# Varying a minibinder against a DUF1828 domain-containing protein

The target is a DUF1828 domain-containing protein from Secundilactobacillus, or possibly one domain of it.

Target sequence: MENLNARRDNIADNWLKFIGNNSSFIVVSENKLRVNTPFSDSFGDQISLMILLNDNVYTVTDQGYTLWNLQTHGVNLPDKKSQDFKNLTSILNKSNAELTDNNEVQVKGNQDELPQIINDLAQTLILISGLIYLA

Starting binder: RRRRKLTIEEKIALIEELARRYLEDMFDLAEARRGPGDLSPEERKYVERESRRALRRVIRALRA

The two are predicted to dock like this:
């Protein structure tokens, strides 16, 4: 018998196992953790984040990769008057992410917030990388 | 709106920034280790993965 009431728990468990199996968390140092997510950005690259711990505050960052790669695709982000920069700002304003002076897209939080932060930052980076499709 | 091609100077600048970020990550790993001996299997996997990622990005910048 094929009904979703009987299959729900197996579908949910398999989805969660897929997420886990396609993610990796690698300790680089006592204050740095590499997170390779199962998500791909609009470049087709695996979204890879670094988690930095300083004084019980966690910072999750793309280490500047997304803006770096936009520049390789000719997206005009140094020009703050450009439509590309305005679109970037609009995306950032709808998220909790901030853009640092060295072009890192990052979010700060506590340990309990990290699962949500990783998920939300990955989605934000997908949107930002999507600027390559705007004409 | 067409995306312009990068000049040689722009490609070099992008590769230099990539190299600086990669080296910073590798120096941080080296400083954190403090102990004698070879890289652990996990550390080796990290270095290999980051090196492959960096190489792919260099090639992308060259082709930009």
């Amino acid at each position: 018998m094929e009904n979703l009431n009987a299959r729900r728990d197996n579908i949910a468990d398999n989805w969660l196992k897929f997420i886990g199996n396609n993610s990796s968390f690698i300790v680089v140092s006592e204050n740095k953790l590499r997170v390779n997510t199962p998500f791909s950005d609009s470049f087709g690259d695996q979204i890879s984040l670094m988690i930095l711990l300083n004084d019980n505050v966690y910072t999750v960052t793309d280490q500047g990769y997304t803006l770096w790669n936009l520049q390789t695709h000719g997206v005009n982000l140094p020009d703050k008057k450009s439509q590309d920069f305005k679109n970037l700002t609009s995306i950032l304003n709808k998220s909790n992410a901030e853009l640092t002076d060295n072009n890192e897209v990052q979010v700060k939080g506590n340990q309990d917030e990290l699962p949500q932060i990783i998920n939300d930052l990955a989605q934000t980076l997908i949107l930002i990388s999507g600027l390559i499709y705007l004409a | 709106r067409r995306r312009r091609k990068l000049t040689i100077e722009e490609k070099i600048a992008l590769i230099e920034e990539l190299a600086r970020r990669y080296l910073e990550d590798m120096f941080d790993l080296a400083e954190a280790r403090r102990g004698p001996g070879d890289l652990s299997p996990e550390e080796r996997k990290y270095v290999e993965r980051e090196s492959r990622r960096a190489l792919r990005r260099v090639i992308r910048a060259l082709r930009a």

Every structure and binding outcome here is computed rather than measured.

## E42->W

Q: Would E42->W tighten or loosen the binder's grip on the target?

A: Loosen it greatly, the prediction says. E42, in the binder's second helix, rests against I26 on a target strand. Tryptophan might seem a good partner for isoleucine, but the variant has no reliable docked position. The ring may be too bulky here. The starting design remains the baseline.

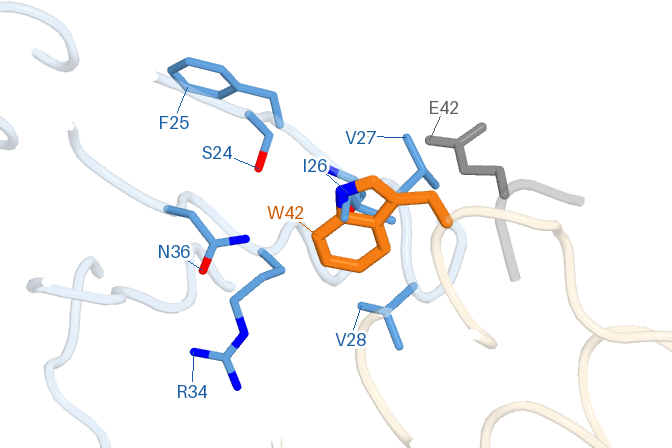
E42->W laid onto the earlier pose near target I26, with the old side chain gray, the new one orange and target residues blue. Here and below, any dashes link polar atoms that lie close in one sampled model; the text goes by what most predictions agree on, which may be fewer bonds.

## L6->Y, L14->A and L18->V

Q: If we swap in L6->Y, L14->A and L18->V, does the binder hold on differently?

A: Yes, its predicted hold is far weaker, and its placement becomes uncertain. In the baseline, loop residue L6 grazes target Q71 and T72, while L14 and L18 in the first helix press against target W68. Shrinking both could uncover that tryptophan, though no single change can be blamed.

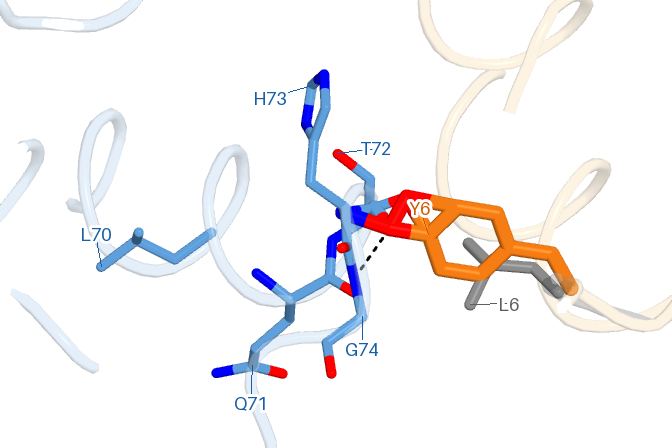
L6->Y beside target Q71, T72 and H73.

## R3->F, A32->V and E50->K

Q: Before R3->F, A32->V and E50->K go on an order sheet, do they hurt binding?

A: Yes, predicted binding suffers badly, and no convincing complex emerges. Originally, binder R3 lies against target H73, A32 meets target S29, and E50 forms a salt bridge with target R34. Lysine would turn that attraction into repulsion, one possible cause among the three.

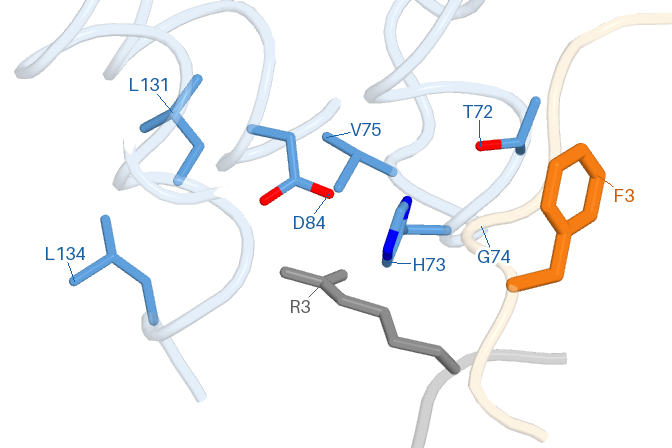
R3->F laid onto the earlier pose near target H73, G74 and D84.

## R1->E, E42->N and E50->D

Q: Any binding benefit from R1->E, E42->N and E50->D?

A: None. Together they are a large predicted liability, leaving the docking unresolved. Binder R1 pairs with target D84, which glutamate would repel. The shorter side chains at 42 and 50 might fall short of target I26 and R34. Their separate effects are unknown.

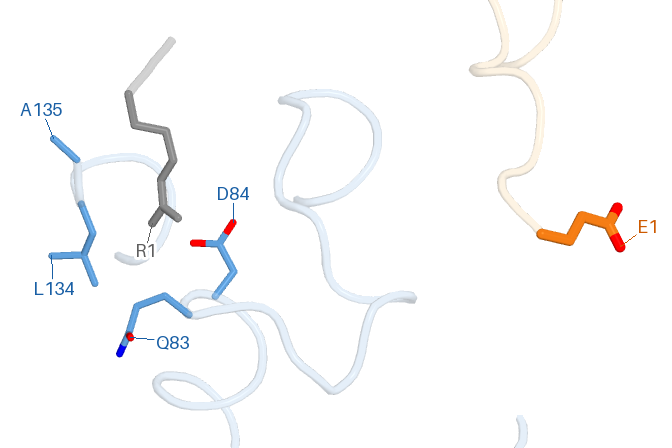
R1->E laid onto the earlier pose near target D84 and A135.

## A64->R

Q: Would the A64->R variant outcompete the baseline for the target?

A: No, it is expected to lose by a wide margin. A64, the binder's last residue, tucks against T72 on a target helix. With arginine, the model cannot place the binder confidently, perhaps because a long, charged side chain fits poorly where a methyl group sat.

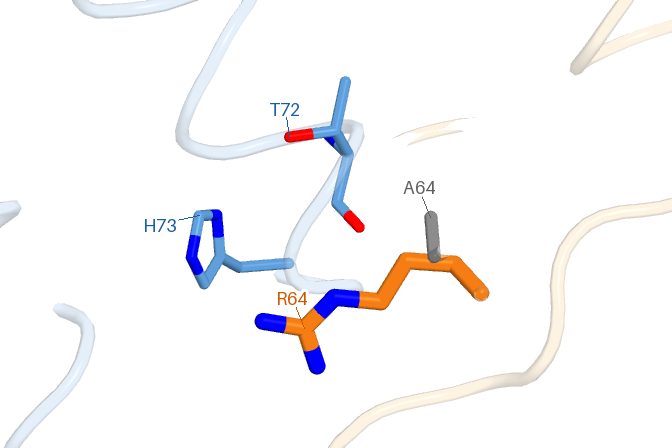
A64->R beside target T72 and H73.

## L6->Y

Q: How does L6->Y alone alter the interaction?

A: The predicted interaction is sharply diminished, with no dependable binding arrangement. L6 only brushes target Q71 and T72, so its contacts do not explain the size of the loss. The earlier variant containing L6->Y could therefore have lost even with L14 and L18 intact.

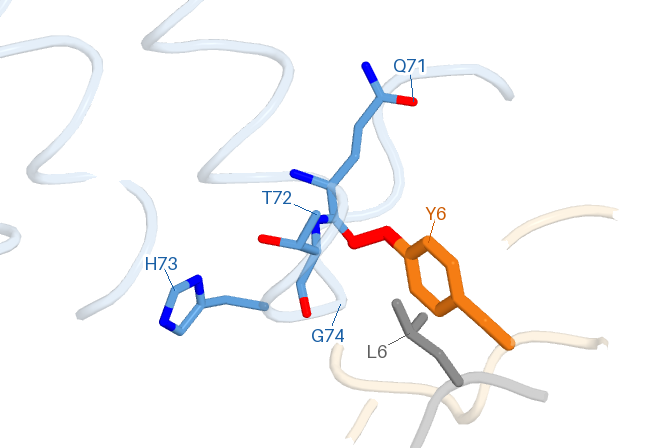
L6->Y beside target Q71, T72 and G74.

## R1->H

Q: Would R1->H tighten or loosen the grip?

A: Neither, likely: the two are predicted to bind about equally. At the binder's N-terminus, R1 makes a salt bridge with target D84 and leans on target A135. Histidine loses the bridge and only skims A135, suggesting that this charge pair is dispensable. The baseline keeps R1.

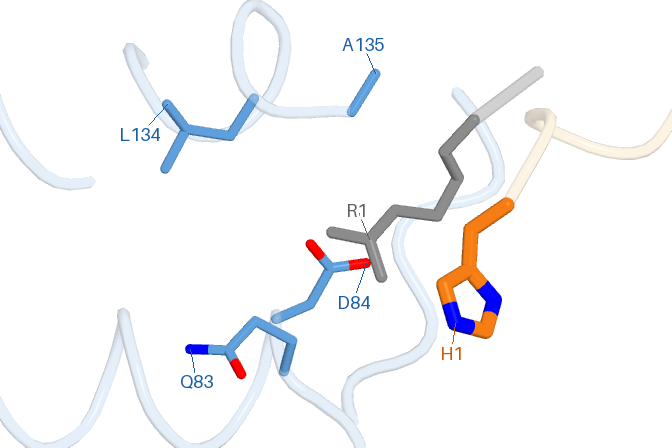
R1->H near target D84 and A135.

## A32->H, R53->A and A64->Q

Q: With A32->H, R53->A and A64->Q, does the binder hold on differently?

A: Yes, it loses much of its modelled hold and has no clear placement. Larger residues replace the alanines facing target S29 and T72, while trimming R53 removes the group that hydrogen-bonds to target N36 and S48. Crowding, lost bonds or both could be responsible.

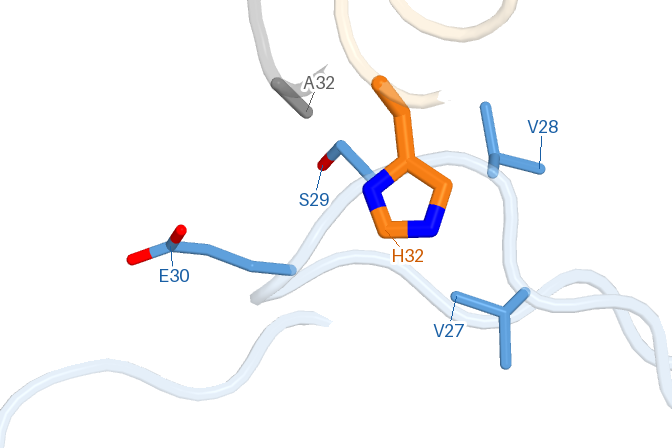
A32->H beside target V28, S29 and E30.

## R60->K

Q: Does R60->K hurt binding?

A: Yes, predicted binding suffers. R60, late in the second helix, forms a salt bridge with D45 in a target loop. Lysine keeps the charge, yet the complex becomes uncertain. Arginine's longer reach and broader hydrogen-bonding group may matter here.

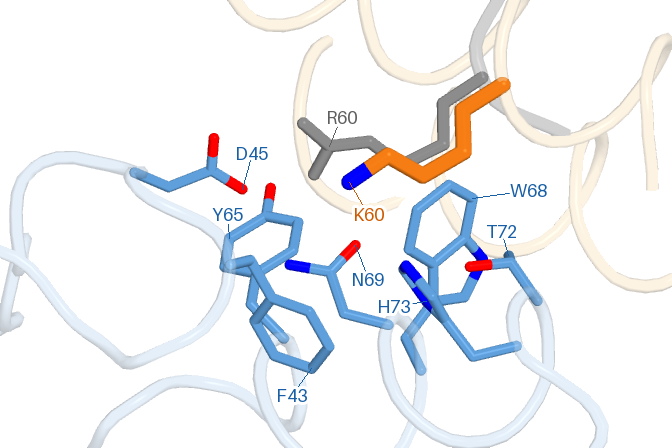
R60->K near target D45, N69 and T72.

## L14->F

Q: Any binding benefit from L14->F?

A: None; it is a serious predicted liability. Binder L14 nestles against target W68, Q71 and T72, with a backbone hydrogen bond to W68. Phenylalanine is also hydrophobic, but yields no trustworthy docking. Its rigid ring may not fit the space leucine fills.

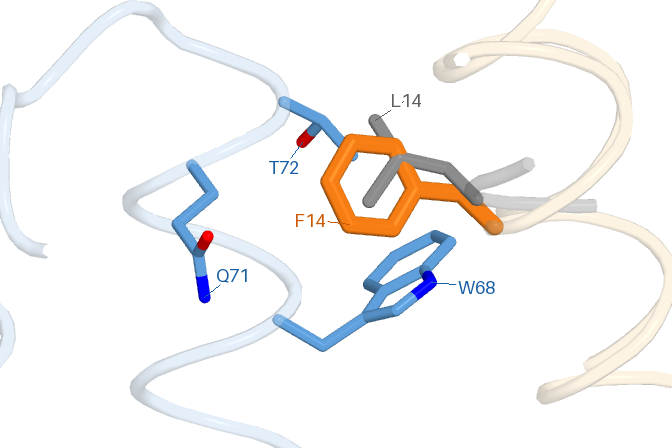
L14->F beside target W68, Q71 and T72.

## R53->Y

Q: Would the R53->Y variant outcompete the baseline?

A: Yes, plausibly: it is predicted to bind better. R53, in the second helix, hydrogen-bonds to target N36 and S48 but sits close to another positive charge, target R34. Tyrosine instead lies against target D45 and hydrogen-bonds to the backbone of target Q46. Relieving repulsion while making new contacts probably explains the gain. This variant becomes the baseline.

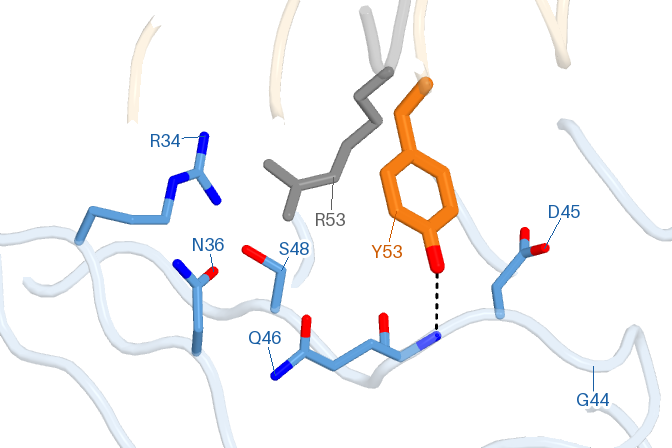
R53->Y among target R34, D45 and Q46.

## R57->K

Q: How does R57->K alter the interaction?

A: It is greatly diminished in the model. Binder R57 lies against target Y65 and W68, whereas lysine retains only W68. Elsewhere, binder L14, Y46 and R49 lose their packing against target Q71, V28 and N36, respectively. Arginine's flat tip suits aromatic rings and may help seat the whole binder.

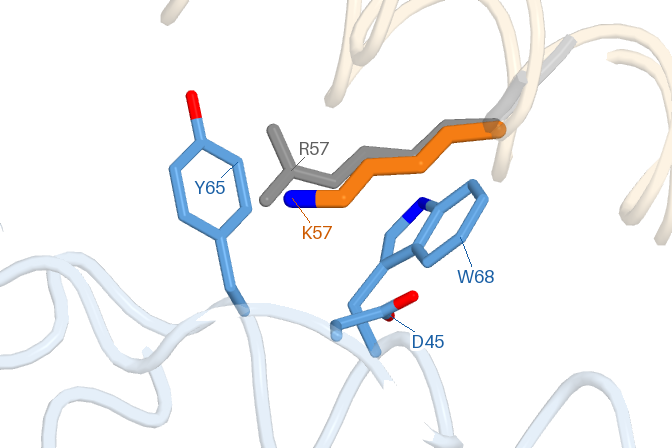
R57->K beside target Y65 and W68.

## D28->Q

Q: Would D28->Q tighten or loosen the grip?

A: Loosen it, by prediction. D28, in the first helix, forms a salt bridge with K32 on a target strand. Glutamine still touches and hydrogen-bonds to that lysine, but a neutral amide apparently cannot replace the negative charge.

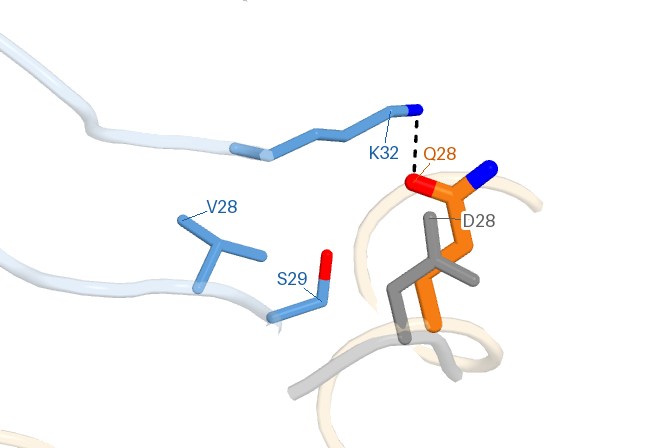
D28->Q beside target K32.

## R3->M, D25->N and R33->T

Q: If we swap in R3->M, D25->N and R33->T, does the hold change?

A: Yes, the computed hold weakens greatly, and the binder's position is in doubt. In the current baseline, R3 pairs with target D84 and hydrogen-bonds to the backbone of target L131 and L134. D25 engages target R34 and Q63, and loop residue R33 bonds to the backbone of target V27. All three lose their charge, so the cost cannot be pinned on one.

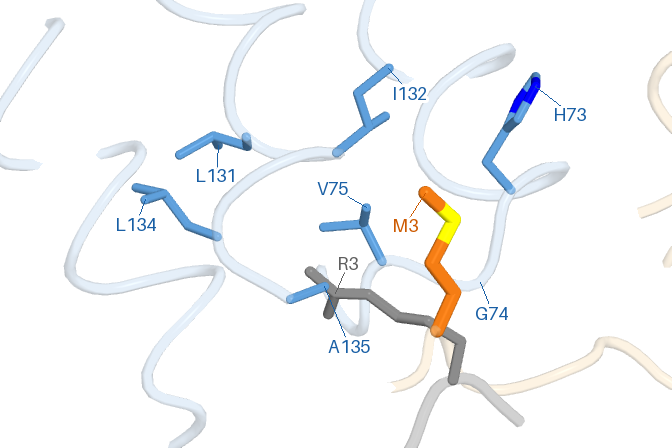
R3->M near target G74, L131 and L134.

## L14->I

Q: Does L14->I hurt binding?

A: Yes, predicted binding suffers severely, with no credible docked structure. L14 now rests on target W68 and Q71. Isoleucine is the same size but branches closer to the backbone. Together with the phenylalanine result, this suggests that leucine's shape matters beyond its hydrophobicity.

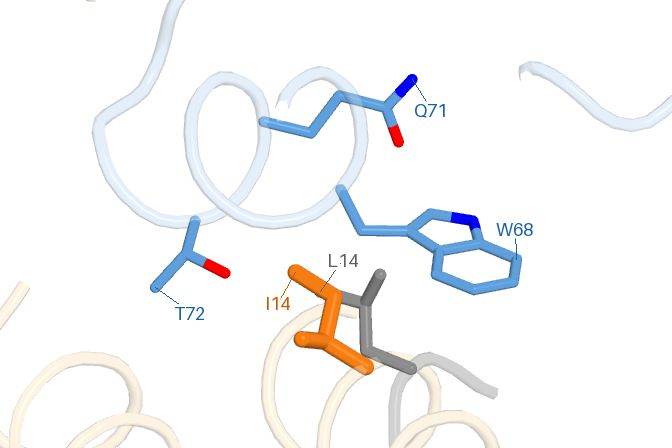
L14->I beside target W68 and Q71.

## R49->H

Q: Any binding benefit from R49->H?

A: None. It is a predicted liability. R49, in the second helix, lies along target N36 and hydrogen-bonds to target Q46. Histidine keeps the bond but loses the N36 packing, and binder L14 also slips off target Q71. The shorter side chain probably cannot serve both N36 and Q46.

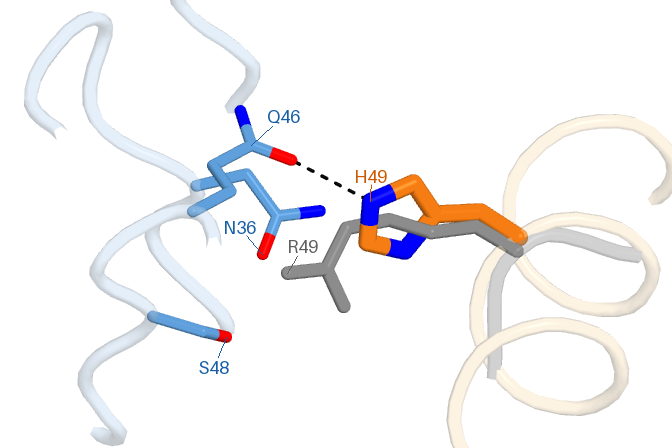
R49->H near target N36 and Q46.

## D25->H, L29->V and Y46->F

Q: Would a variant with D25->H, L29->V and Y46->F outcompete the baseline?

A: No, it is expected to lose heavily, and its docking is unsettled. Histidine removes the charge that binder D25 offers target R34. Valine shortens the side chain facing target V28, and phenylalanine drops the hydroxyl from a ring covering target I26, V28 and R34. This variant cannot separate those effects.

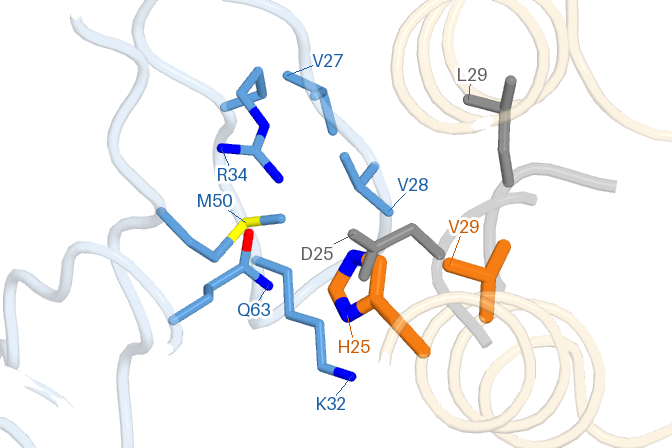
D25->H and L29->V near target V28, R34 and Q63.

## L29->F, Y46->F and R56->K

Q: How do L29->F, Y46->F and R56->K alter the interaction?

A: The predicted interaction is enhanced, and this variant becomes the baseline. Binder F29 still meets target V28, and F46 keeps tyrosine's contacts with target I26, V28 and R34. K56 preserves the salt bridge to target D45 but gives up a hydrogen bond to the backbone of target G44.

Two phenylalanines may cover the hydrophobic strand patch better, though no change can be credited alone. Since Y46->F is tolerated here, the previous loss more likely involves D25->H or L29->V.

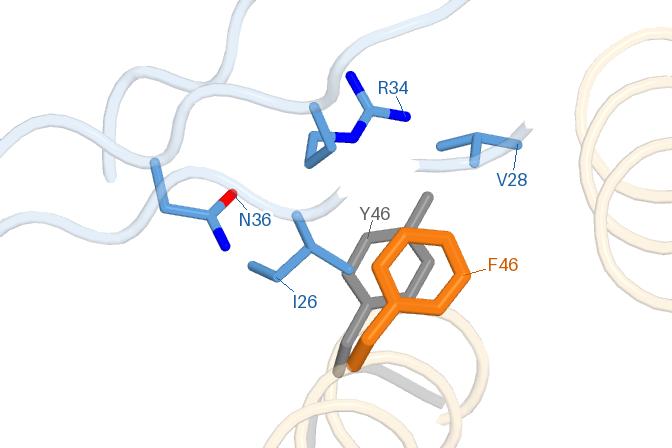
Y46->F beside target I26, V28 and R34.

## What this target wants from a binder

The best design carries L29->F, Y46->F, R53->Y and R56->K. It is predicted to bind far better than the start, with a confidently modelled interface.

Final binder: RRRRKLTIEEKIALIEELARRYLEDMFDFAEARRGPGDLSPEERKFVERESRYALKRVIRALRA

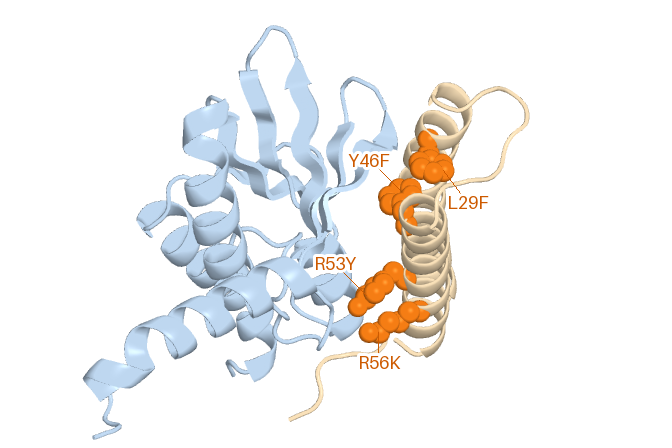
The final complex, with the target pale blue, the binder pale orange and side chains that differ from the start as orange spheres.

The predictions favor covering two hydrophobic patches. Around target W68, binder L14, L18, R57 and A61 supply the packing, with leucine preferred at 14 and arginine at 57, which also reaches target Y65. Over target I26 and V28, the best design uses phenylalanines at 29 and 46, with E42 alongside.

Around these patches, the predictions favor complementary charge. Acidic binder residues D25, D28 and E50 face target K32 and R34, while K56 and R60 face target D45. Position 53 does better with tyrosine than with an arginine close to target R34, and arginine at 49 spans target N36 and Q46. The charge at position 1 appears optional.

The predictions argue against tyrosine at 6, phenylalanine or isoleucine at 14, tryptophan at 42 and arginine at 64. They also disfavor neutralizing D28, shortening R49 to histidine, and treating lysine as a stand-in for arginine at 57 or 60.